# A Nanobody Against a Redox-Active Protein from Desulfovibrio

The target is a redox-active protein from Desulfovibrio, possibly a single domain of it.

Target sequence: MDAHQETDRRIAEMVRACYWDRDINCARTTLYCMSRLFDLPLDPQLDRAAIGLNGAGRMGCQCGLLEGALLFLGIHASFLGKTEKEVCAVCGRYTAAFQKHFGGIDCRVLRPGGFQKSDPPHLCEGLTVEAVRLLHDFVAALR

Starting nanobody, the first parent: QVQLQESGGGLVQAGGSLRLSCAASGNISGIIMMGWYRQAPGKEREFVAAIDNDGNTHYADSVKGRFTISRDNAKNTVYLQMNSLKPEDTAVYYCASFGVSYWGQGTQVTVSS

Structure prediction before any mutation:
Amino acid sequence: MDAHQETDRRIAEMVRACYWDRDINCARTTLYCMSRLFDLPLDPQLDRAAIGLNGAGRMGCQCGLLEGALLFLGIHASFLGKTEKEVCAVCGRYTAAFQKHFGGIDCRVLRPGGFQKSDPPHLCEGLTVEAVRLLHDFVAALR
Amino acid sequence: QVQLQESGGGLVQAGGSLRLSCAASGNISGIIMMGWYRQAPGKEREFVAAIDNDGNTHYADSVKGRFTISRDNAKNTVYLQMNSLKPEDTAVYYCASFGVSYWGQGTQVTVSS
């Protein structure tokens, strides 16, 4: 099994556990996965801060996969010594990559009607795996 | 853009079966899952079933055990096999996509008692 396949397997396992064992949202899942992948422990207060970042409290707005990524990038890039201006530029580049990859940044673009009352939990599992992989590759290439 | 084309709706007696199809065409590279919603007159549109690119399925509780979603990757088509149909399954059934969100135009399913 090569390194790419192992990373894919690990991401899929973590996302599944976050959704089906822990029942946490997409932003918190993103933070957890990236914390594990880059061995960067994150403050529990950050996890709590991400609770509402699921399309703006499920209003179908900005996707929690992007919001969680921006939180991680802010911490990680700052840890690498980047200035606030540089961190914002990194976040902008990631947002552009996300939009190019998925075609949008809002839940209402990424899923039918954003969030519908009848939707079962965790319909975004597959999207989450792809988004965490995108973020992983972006961070791995970051200097 | 993506086009979703439904087919297979119709009139059926209670206890009967129907099979719906939804073919996706156009720029489909961003689609990660496809499925079905339905809307009965005077009711909100509700989730029915979905299947992702890896074959994982999701079902509304009201259809579990009676409906089966499947896919043909070569044809970019999903199917909804509806068995043991009930009058309360009467609705317009809409195909929908995830990853990039599009809706089909809908196909009528009518279940008579």

Structures and binding effects alike are computed here, not measured. Residues are numbered sequentially along each chain, not by an antibody scheme.

## p.Ala96Gly

The first candidate carries p.Ala96Gly, in CDR3 of the binder. It is predicted to impair binding, so the parent stands. In the parent, Ala96 rests against the target's Pro112. The glycine variant yields no reliable modelled complex, so its contacts cannot be read. Losing the small nonpolar methyl group that meets the proline may be part of the cause.

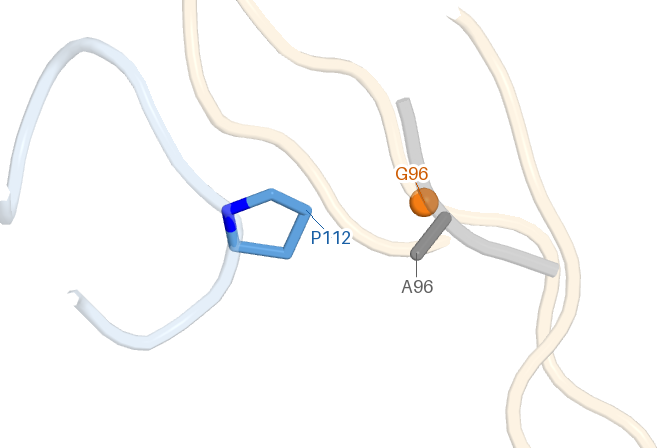
Close-up of p.Ala96Gly near target Pro112, with the old side chain in gray, the new one in orange and the target's residues in blue. Only one of the repeated predictions is pictured each time, with dashes for its possible hydrogen bonds; the discussion ignores those that don't recur across predictions.

## p.Met33Gln

This substitution lies in CDR1. The modelled interaction gets much stronger, and the candidate becomes the new parent. Met33 packs against the target's Leu123; Gln33 instead uses its side chain to hydrogen-bond to the backbone of Leu123 and Gly126. An amide can make such bonds where a thioether is poorly suited, which probably helps. Nearby, binder Ile32 gains contact with Phe102 and Gly126, while Tyr37 gives up its contacts with Gln116 and Asp119.

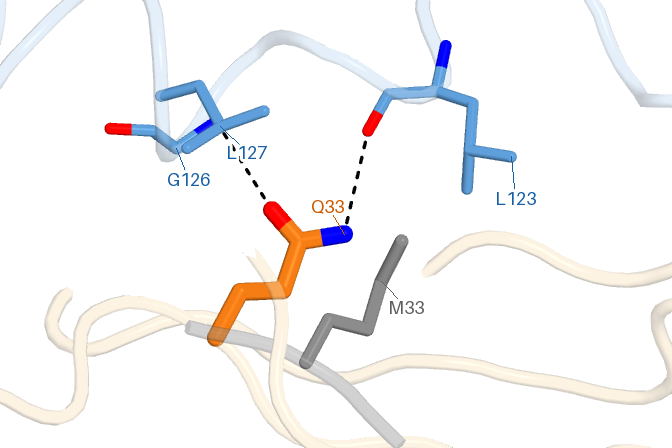
Close-up of p.Met33Gln with target residues Leu123, Gly126 and Leu127.

## p.Ile32Val

Next door in CDR1, p.Ile32Val is predicted to be tolerated, with binding about the same; the parent is kept. Ile32 sits against the target's Phe102, Gly126, Leu127 and Glu130, and valine touches all four. Both side chains are nonpolar and similar in size, which plausibly explains the small effect. Some neighboring hydrogen bonds shift, including the loss of one from His58 to Glu125.

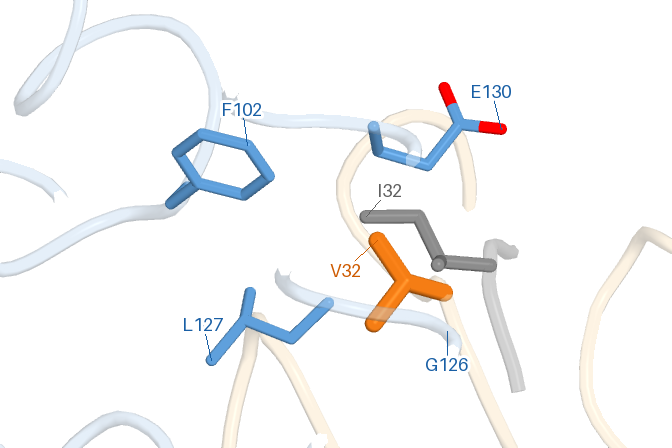
Close-up of p.Ile32Val with target residues Phe102, Gly126, Leu127 and Glu130.

## p.Tyr59Asn/Phe98Gln

One substitution falls in CDR2 and the other in CDR3. Together they are predicted to impair binding, and the parent stays. Tyr59 has only a marginal contact with the target's Pro120, and Asn59 has no lasting one. Phe98 packs on Arg111, Pro112, Leu123 and Leu127; Gln98 trades these for contact with Leu110 and a side-chain hydrogen bond to the backbone of Phe102. Replacing an aromatic ring with a polar chain may be costly in this largely nonpolar area, but the pair does not show which change matters.

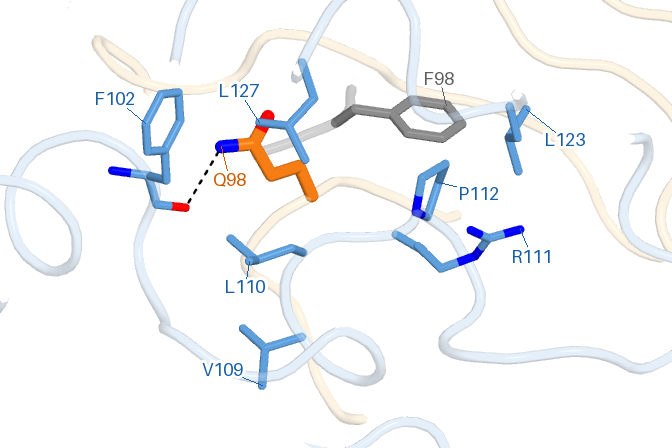
Close-up of p.Phe98Gln with target residues including Phe102, Leu110, Arg111, Pro112, Leu123 and Leu127.

## p.Gly99Leu

At the next CDR3 position, p.Gly99Leu is predicted to be highly damaging, and the parent is unchanged. Gly99 has no side chain to offer; its backbone hydrogen-bonds with the backbone of the target's Leu110. With leucine, no trustworthy placement emerges. There may simply be too little room for a side chain here.

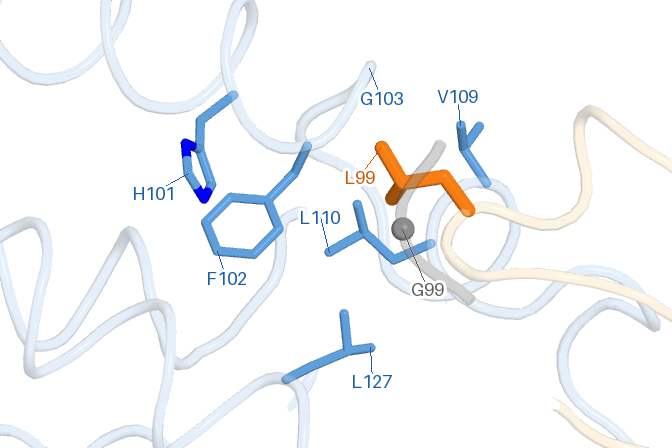
Close-up of p.Gly99Leu, laid onto the earlier design's pose, with target residues including Phe102, Val109, Leu110 and Leu127.

## p.Asp52Asn/His58Asn

Both substitutions are in CDR2. The candidate is predicted to bind more weakly and is not carried forward. Asp52 touches the target's Gly126 but lies near the like-charged Glu125; Asn52 removes that charge and keeps only a faint contact with Gly126. His58 packs on Trp20, Leu123 and Glu125 and hydrogen-bonds to Glu125 and the backbone of His122, whereas Asn58 meets only Pro120. The lost histidine contacts may outweigh the eased repulsion, though the two effects cannot be separated.

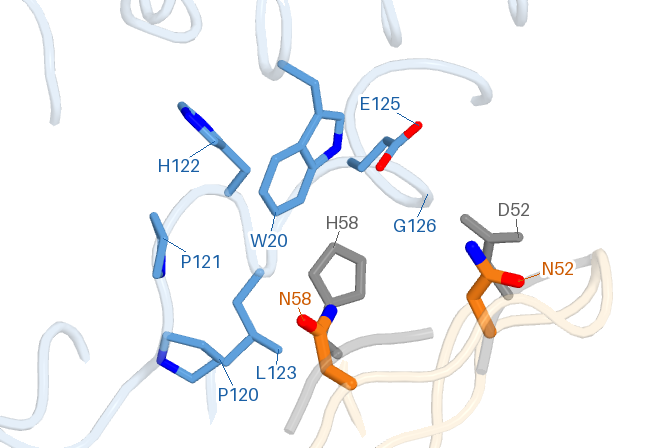
Close-up of p.Asp52Asn/His58Asn with target residues including Trp20, Pro120, His122, Leu123, Glu125 and Gly126.

## p.Gly30Gln/Asn56Arg

This candidate changes CDR1 and CDR2 at once. It is predicted to bind more tightly, and both substitutions enter the new parent. Gly30 makes no steady contact, while Gln30 packs on the target's Phe102 and its side chain hydrogen-bonds to the backbone of Lys100. Asn56 already packs on Arg16 and hydrogen-bonds to Glu125; Arg56 forms a salt bridge with Glu125. Opposite charges suit each other there, but the gain belongs to the pair and cannot be divided.

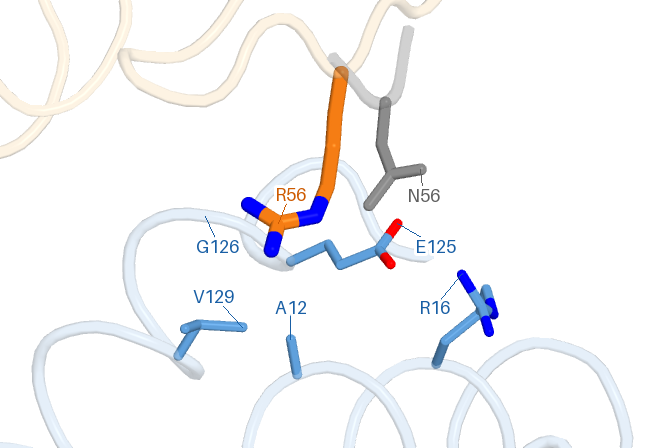
Close-up of p.Asn56Arg with target residues including Arg16, Glu125 and Gly126.

## p.Gly99Asp

Here CDR3 position 99 receives a short, acidic side chain. The modelled interaction gets far weaker, leaving the parent in place. The glycine's backbone pairing with Leu110 of the target cannot be confirmed, because the aspartate variant gives no dependable complex. As with leucine, an added side chain may not fit.

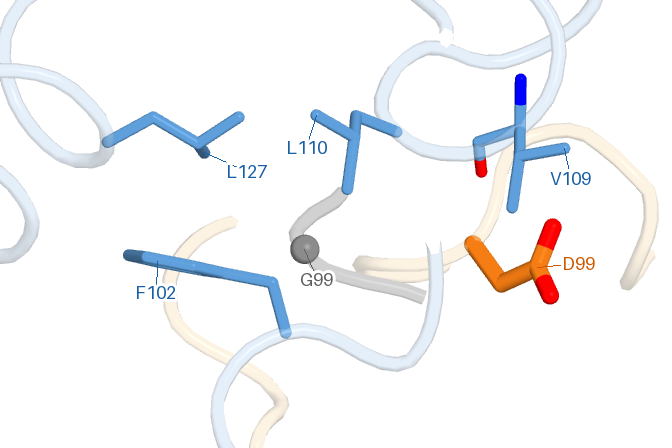
Close-up of p.Gly99Asp, laid onto the earlier design's pose, with target residues Phe102, Val109, Leu110 and Leu127.

## p.Asp52Glu

This CDR2 substitution keeps the negative charge and lengthens the side chain. It is predicted to be severely damaging, and the parent remains. Asp52 packs on the target's Gly126. Glu52 hydrogen-bonds to that residue's backbone, but its charge now comes close to Glu125, and repulsion between the two acids may contribute. Binder Ile32 also loses contact with Phe102 and Glu130.

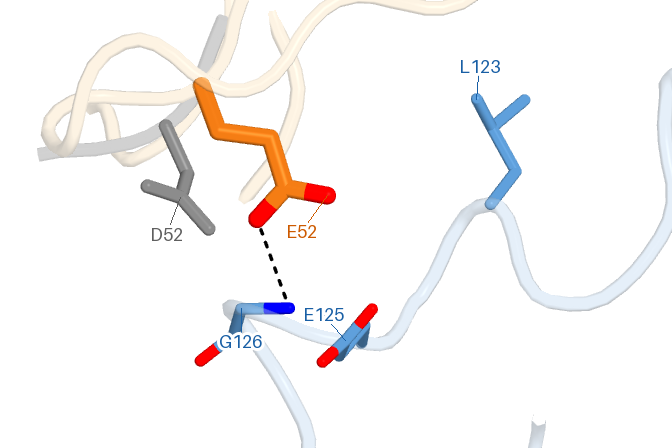
Close-up of p.Asp52Glu with target residues Leu123, Glu125 and Gly126.

## p.Phe98Asp

In CDR3, the aromatic residue at 98 gives way to an acid. Binding is predicted to be much weaker, and the parent holds. Phe98 packs on the target's Arg111, Pro112 and Leu123; Asp98 produces no confident arrangement to compare. A small charged group is a poor substitute for a ring against proline and leucine, and nearby Arg111 evidently does not rescue it in the model.

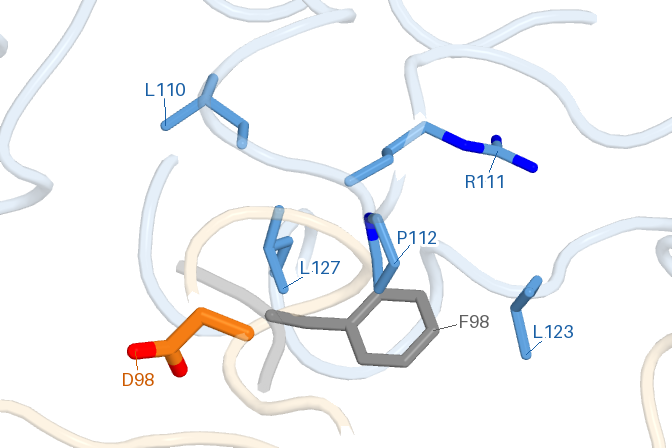
Close-up of p.Phe98Asp, laid onto the earlier design's pose, with target residues Leu110, Arg111, Pro112, Leu123 and Leu127.

## p.Arg56Lys

This CDR2 substitution preserves the positive charge. Even so, it is predicted to impair binding, and arginine stays in the parent. Arg56 packs on the target's Glu125 and forms a salt bridge with it; Lys56 comes only marginally near Arg16 and Glu125, with no salt bridge. Positive charge alone therefore seems insufficient. Elsewhere, Gln33 gains backbone hydrogen bonds, but Gln30 loses its bond to Lys100.

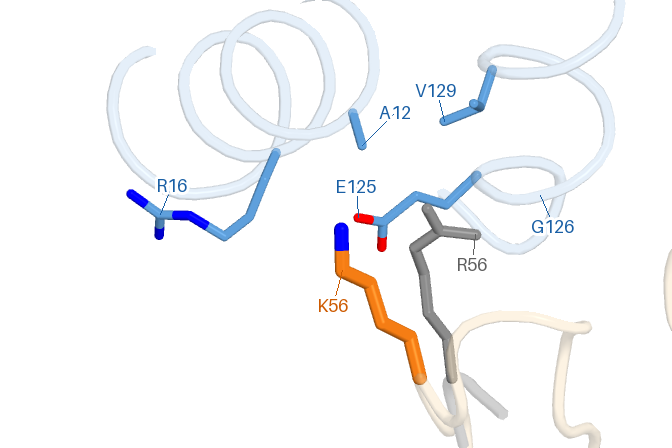
Close-up of p.Arg56Lys with target residues including Arg16, Glu125 and Gly126.

## p.Ile32His/Gln33Trp

Two neighboring CDR1 residues change together. The candidate is predicted to bind far more weakly, and the parent is retained. Ile32 packs on the target's Phe102, Gly126, Leu127 and Glu130. His32 keeps most of these contacts and adds hydrogen bonds to Glu130 and the backbone of His101. Gln33's side-chain bond to the backbone of Leu123 disappears, as Trp33 packs on Gly126 and Leu127 instead. That lost polar contact may matter, but the pair leaves the cause unresolved.

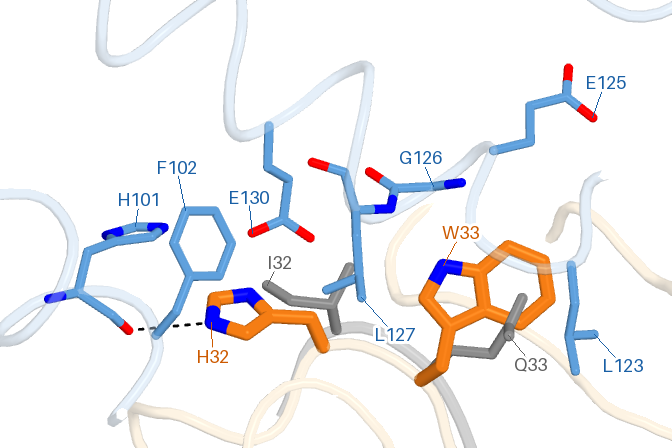
Close-up of p.Ile32His/Gln33Trp with target residues including His101, Phe102, Leu123, Gly126, Leu127 and Glu130.

## p.Gly99Arg

Position 99 in CDR3 now takes a long, basic side chain. This is predicted to be strongly damaging, and the parent does not change. Gly99 contributes its backbone bond with the target's Leu110; Arg99 gives no reliable pose. Since nonpolar, acidic and basic replacements all fare badly here, the shared problem may be the presence of a side chain, not its charge.

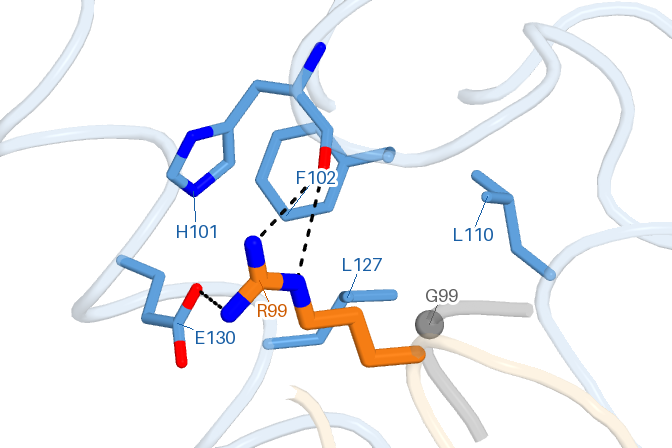
Close-up of p.Gly99Arg with target residues His101, Phe102, Leu110, Leu127 and Glu130.

## p.Arg56Lys/Phe98Arg

This candidate joins a CDR2 substitution to one in CDR3. It is predicted to bind far more weakly, so the parent persists. At stake are Arg56's salt bridge with the target's Glu125 and Phe98's packing on Arg111, Pro112 and Leu123; neither new residue is confidently placed. p.Arg56Lys alone has a milder predicted cost, so p.Phe98Arg probably adds to the harm, consistent with a charged chain replacing an aromatic one.

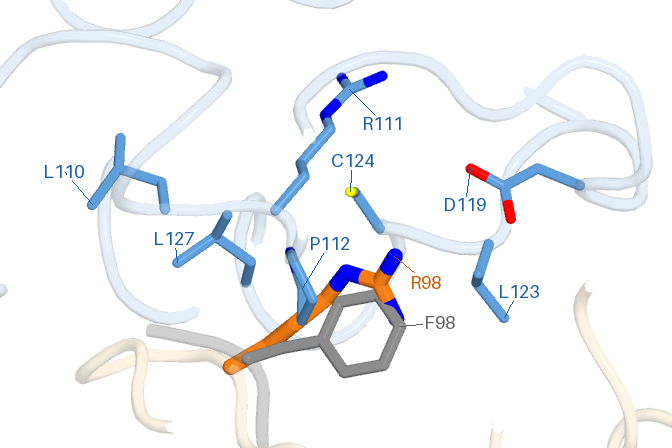
Close-up of p.Phe98Arg with target residues including Leu110, Arg111, Pro112, Asp119 and Leu123.

## p.Gly99Thr/Val100Ser

Two adjacent CDR3 residues change. The modelled interaction becomes much weaker, and the parent is kept. Thr99 retains the backbone hydrogen bond with the target's Leu110 and even packs on Phe102, while position 100 has only slight contacts before and after. Phe98 loses its contact with Arg111. The listed contacts do not account for so large a drop, nor does the pair assign it to either residue.

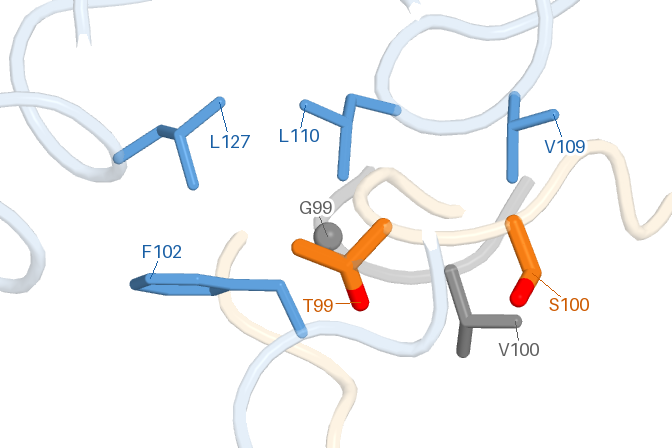
Close-up of p.Gly99Thr/Val100Ser with target residues Phe102, Val109, Leu110 and Leu127.

## p.Phe98Trp

This CDR3 substitution exchanges one aromatic residue for a larger one. It is predicted to improve binding, and Trp98 joins the parent. Both side chains pack on the target's Arg111, Pro112 and Leu123, and binder Ser101 gains contact with Pro112. Tryptophan's greater aromatic surface may strengthen the same set of contacts.

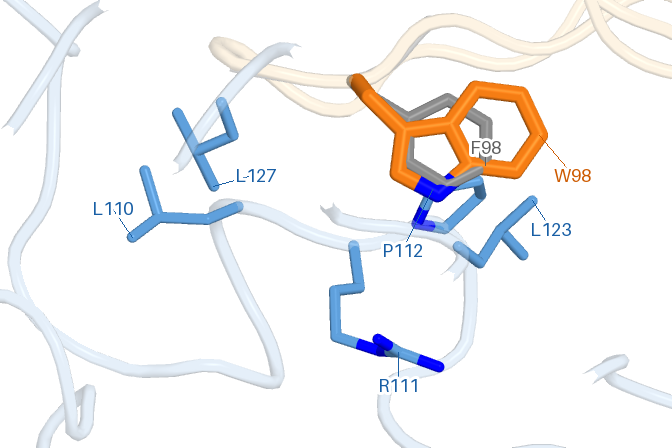
Close-up of p.Phe98Trp with target residues Leu110, Arg111, Pro112, Leu123 and Leu127.

## p.Trp98Glu

The same CDR3 position now receives an acid. The candidate is predicted to bind far more weakly, and tryptophan remains. Trp98 packs on the target's Arg111, Pro112 and Leu123, whereas Glu98 has no dependable modelled position. Exchanging a large aromatic surface for a charged chain is the likely difficulty.

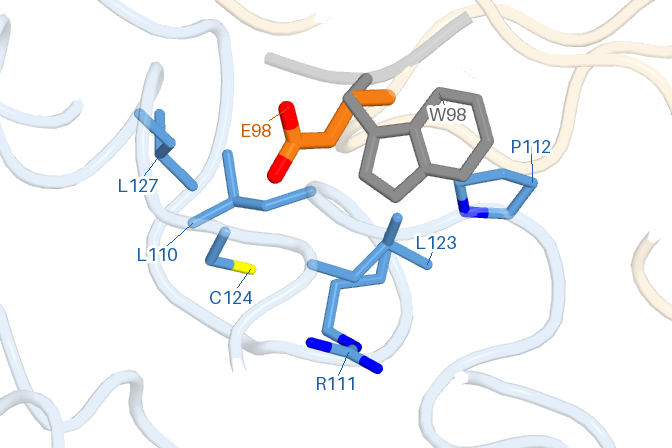
Close-up of p.Trp98Glu, laid onto the earlier design's pose, with target residues including Arg111, Pro112, Leu123 and Leu127.

## p.Trp98Leu

Leucine keeps position 98 nonpolar but removes the aromatic ring. It is predicted to be highly damaging, and the parent is again unchanged. Leu98 still packs on the target's Arg111, Pro112 and Leu123, and adds Leu127. Contact identity thus fails to explain the result; the loss of aromatic bulk may. His58 also loses contact with Trp20, and Ser101 with Pro112.

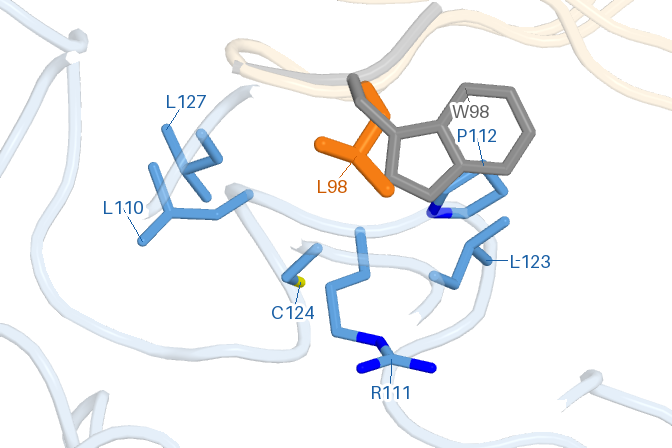
Close-up of p.Trp98Leu with target residues including Leu110, Arg111, Pro112, Leu123 and Leu127.

## The final design

The last parent is the overall best. It carries p.Gly30Gln/Met33Gln/Asn56Arg/Phe98Trp and is predicted to bind far more tightly than the starting nanobody.

Final sequence: QVQLQESGGGLVQAGGSLRLSCAASGNISQIIQMGWYRQAPGKEREFVAAIDNDGRTHYADSVKGRFTISRDNAKNTVYLQMNSLKPEDTAVYYCASWGVSYWGQGTQVTVSS

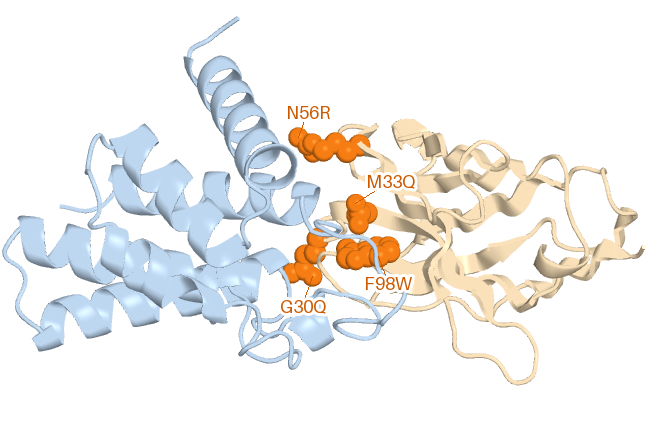
The whole final complex, with the target in pale blue, the binder in pale orange and the side chains that differ from the start as orange spheres.

## What this target wants from a binder

The predictions favor a large aromatic residue at binder position 98, against the target's Arg111, Pro112 and Leu123. Tryptophan ranks above phenylalanine; leucine and charged residues are best avoided, and glutamine looks poor, though it was tested only alongside another change. Position 99 favors glycine: every replacement fares far worse, although threonine came with a second substitution. Alanine is preferred to glycine at 96, beside Pro112.

In CDR1, position 33 favors glutamine, whose side chain can bond to the target's backbone around Leu123. Position 32 suits a nonpolar side chain, with isoleucine and valine nearly equal. Histidine at 32 and tryptophan at 33 failed together, so neither is judged alone.

In CDR2, arginine at 56 is favored over lysine for pairing with Glu125. Its advantage over asparagine, like that of glutamine over glycine at 30, rests on a joint change. Aspartate at 52 should not be lengthened to glutamate near Glu125. Keeping Asp52 and His58 is the cautious choice, since their replacement by asparagine was tested only as a pair.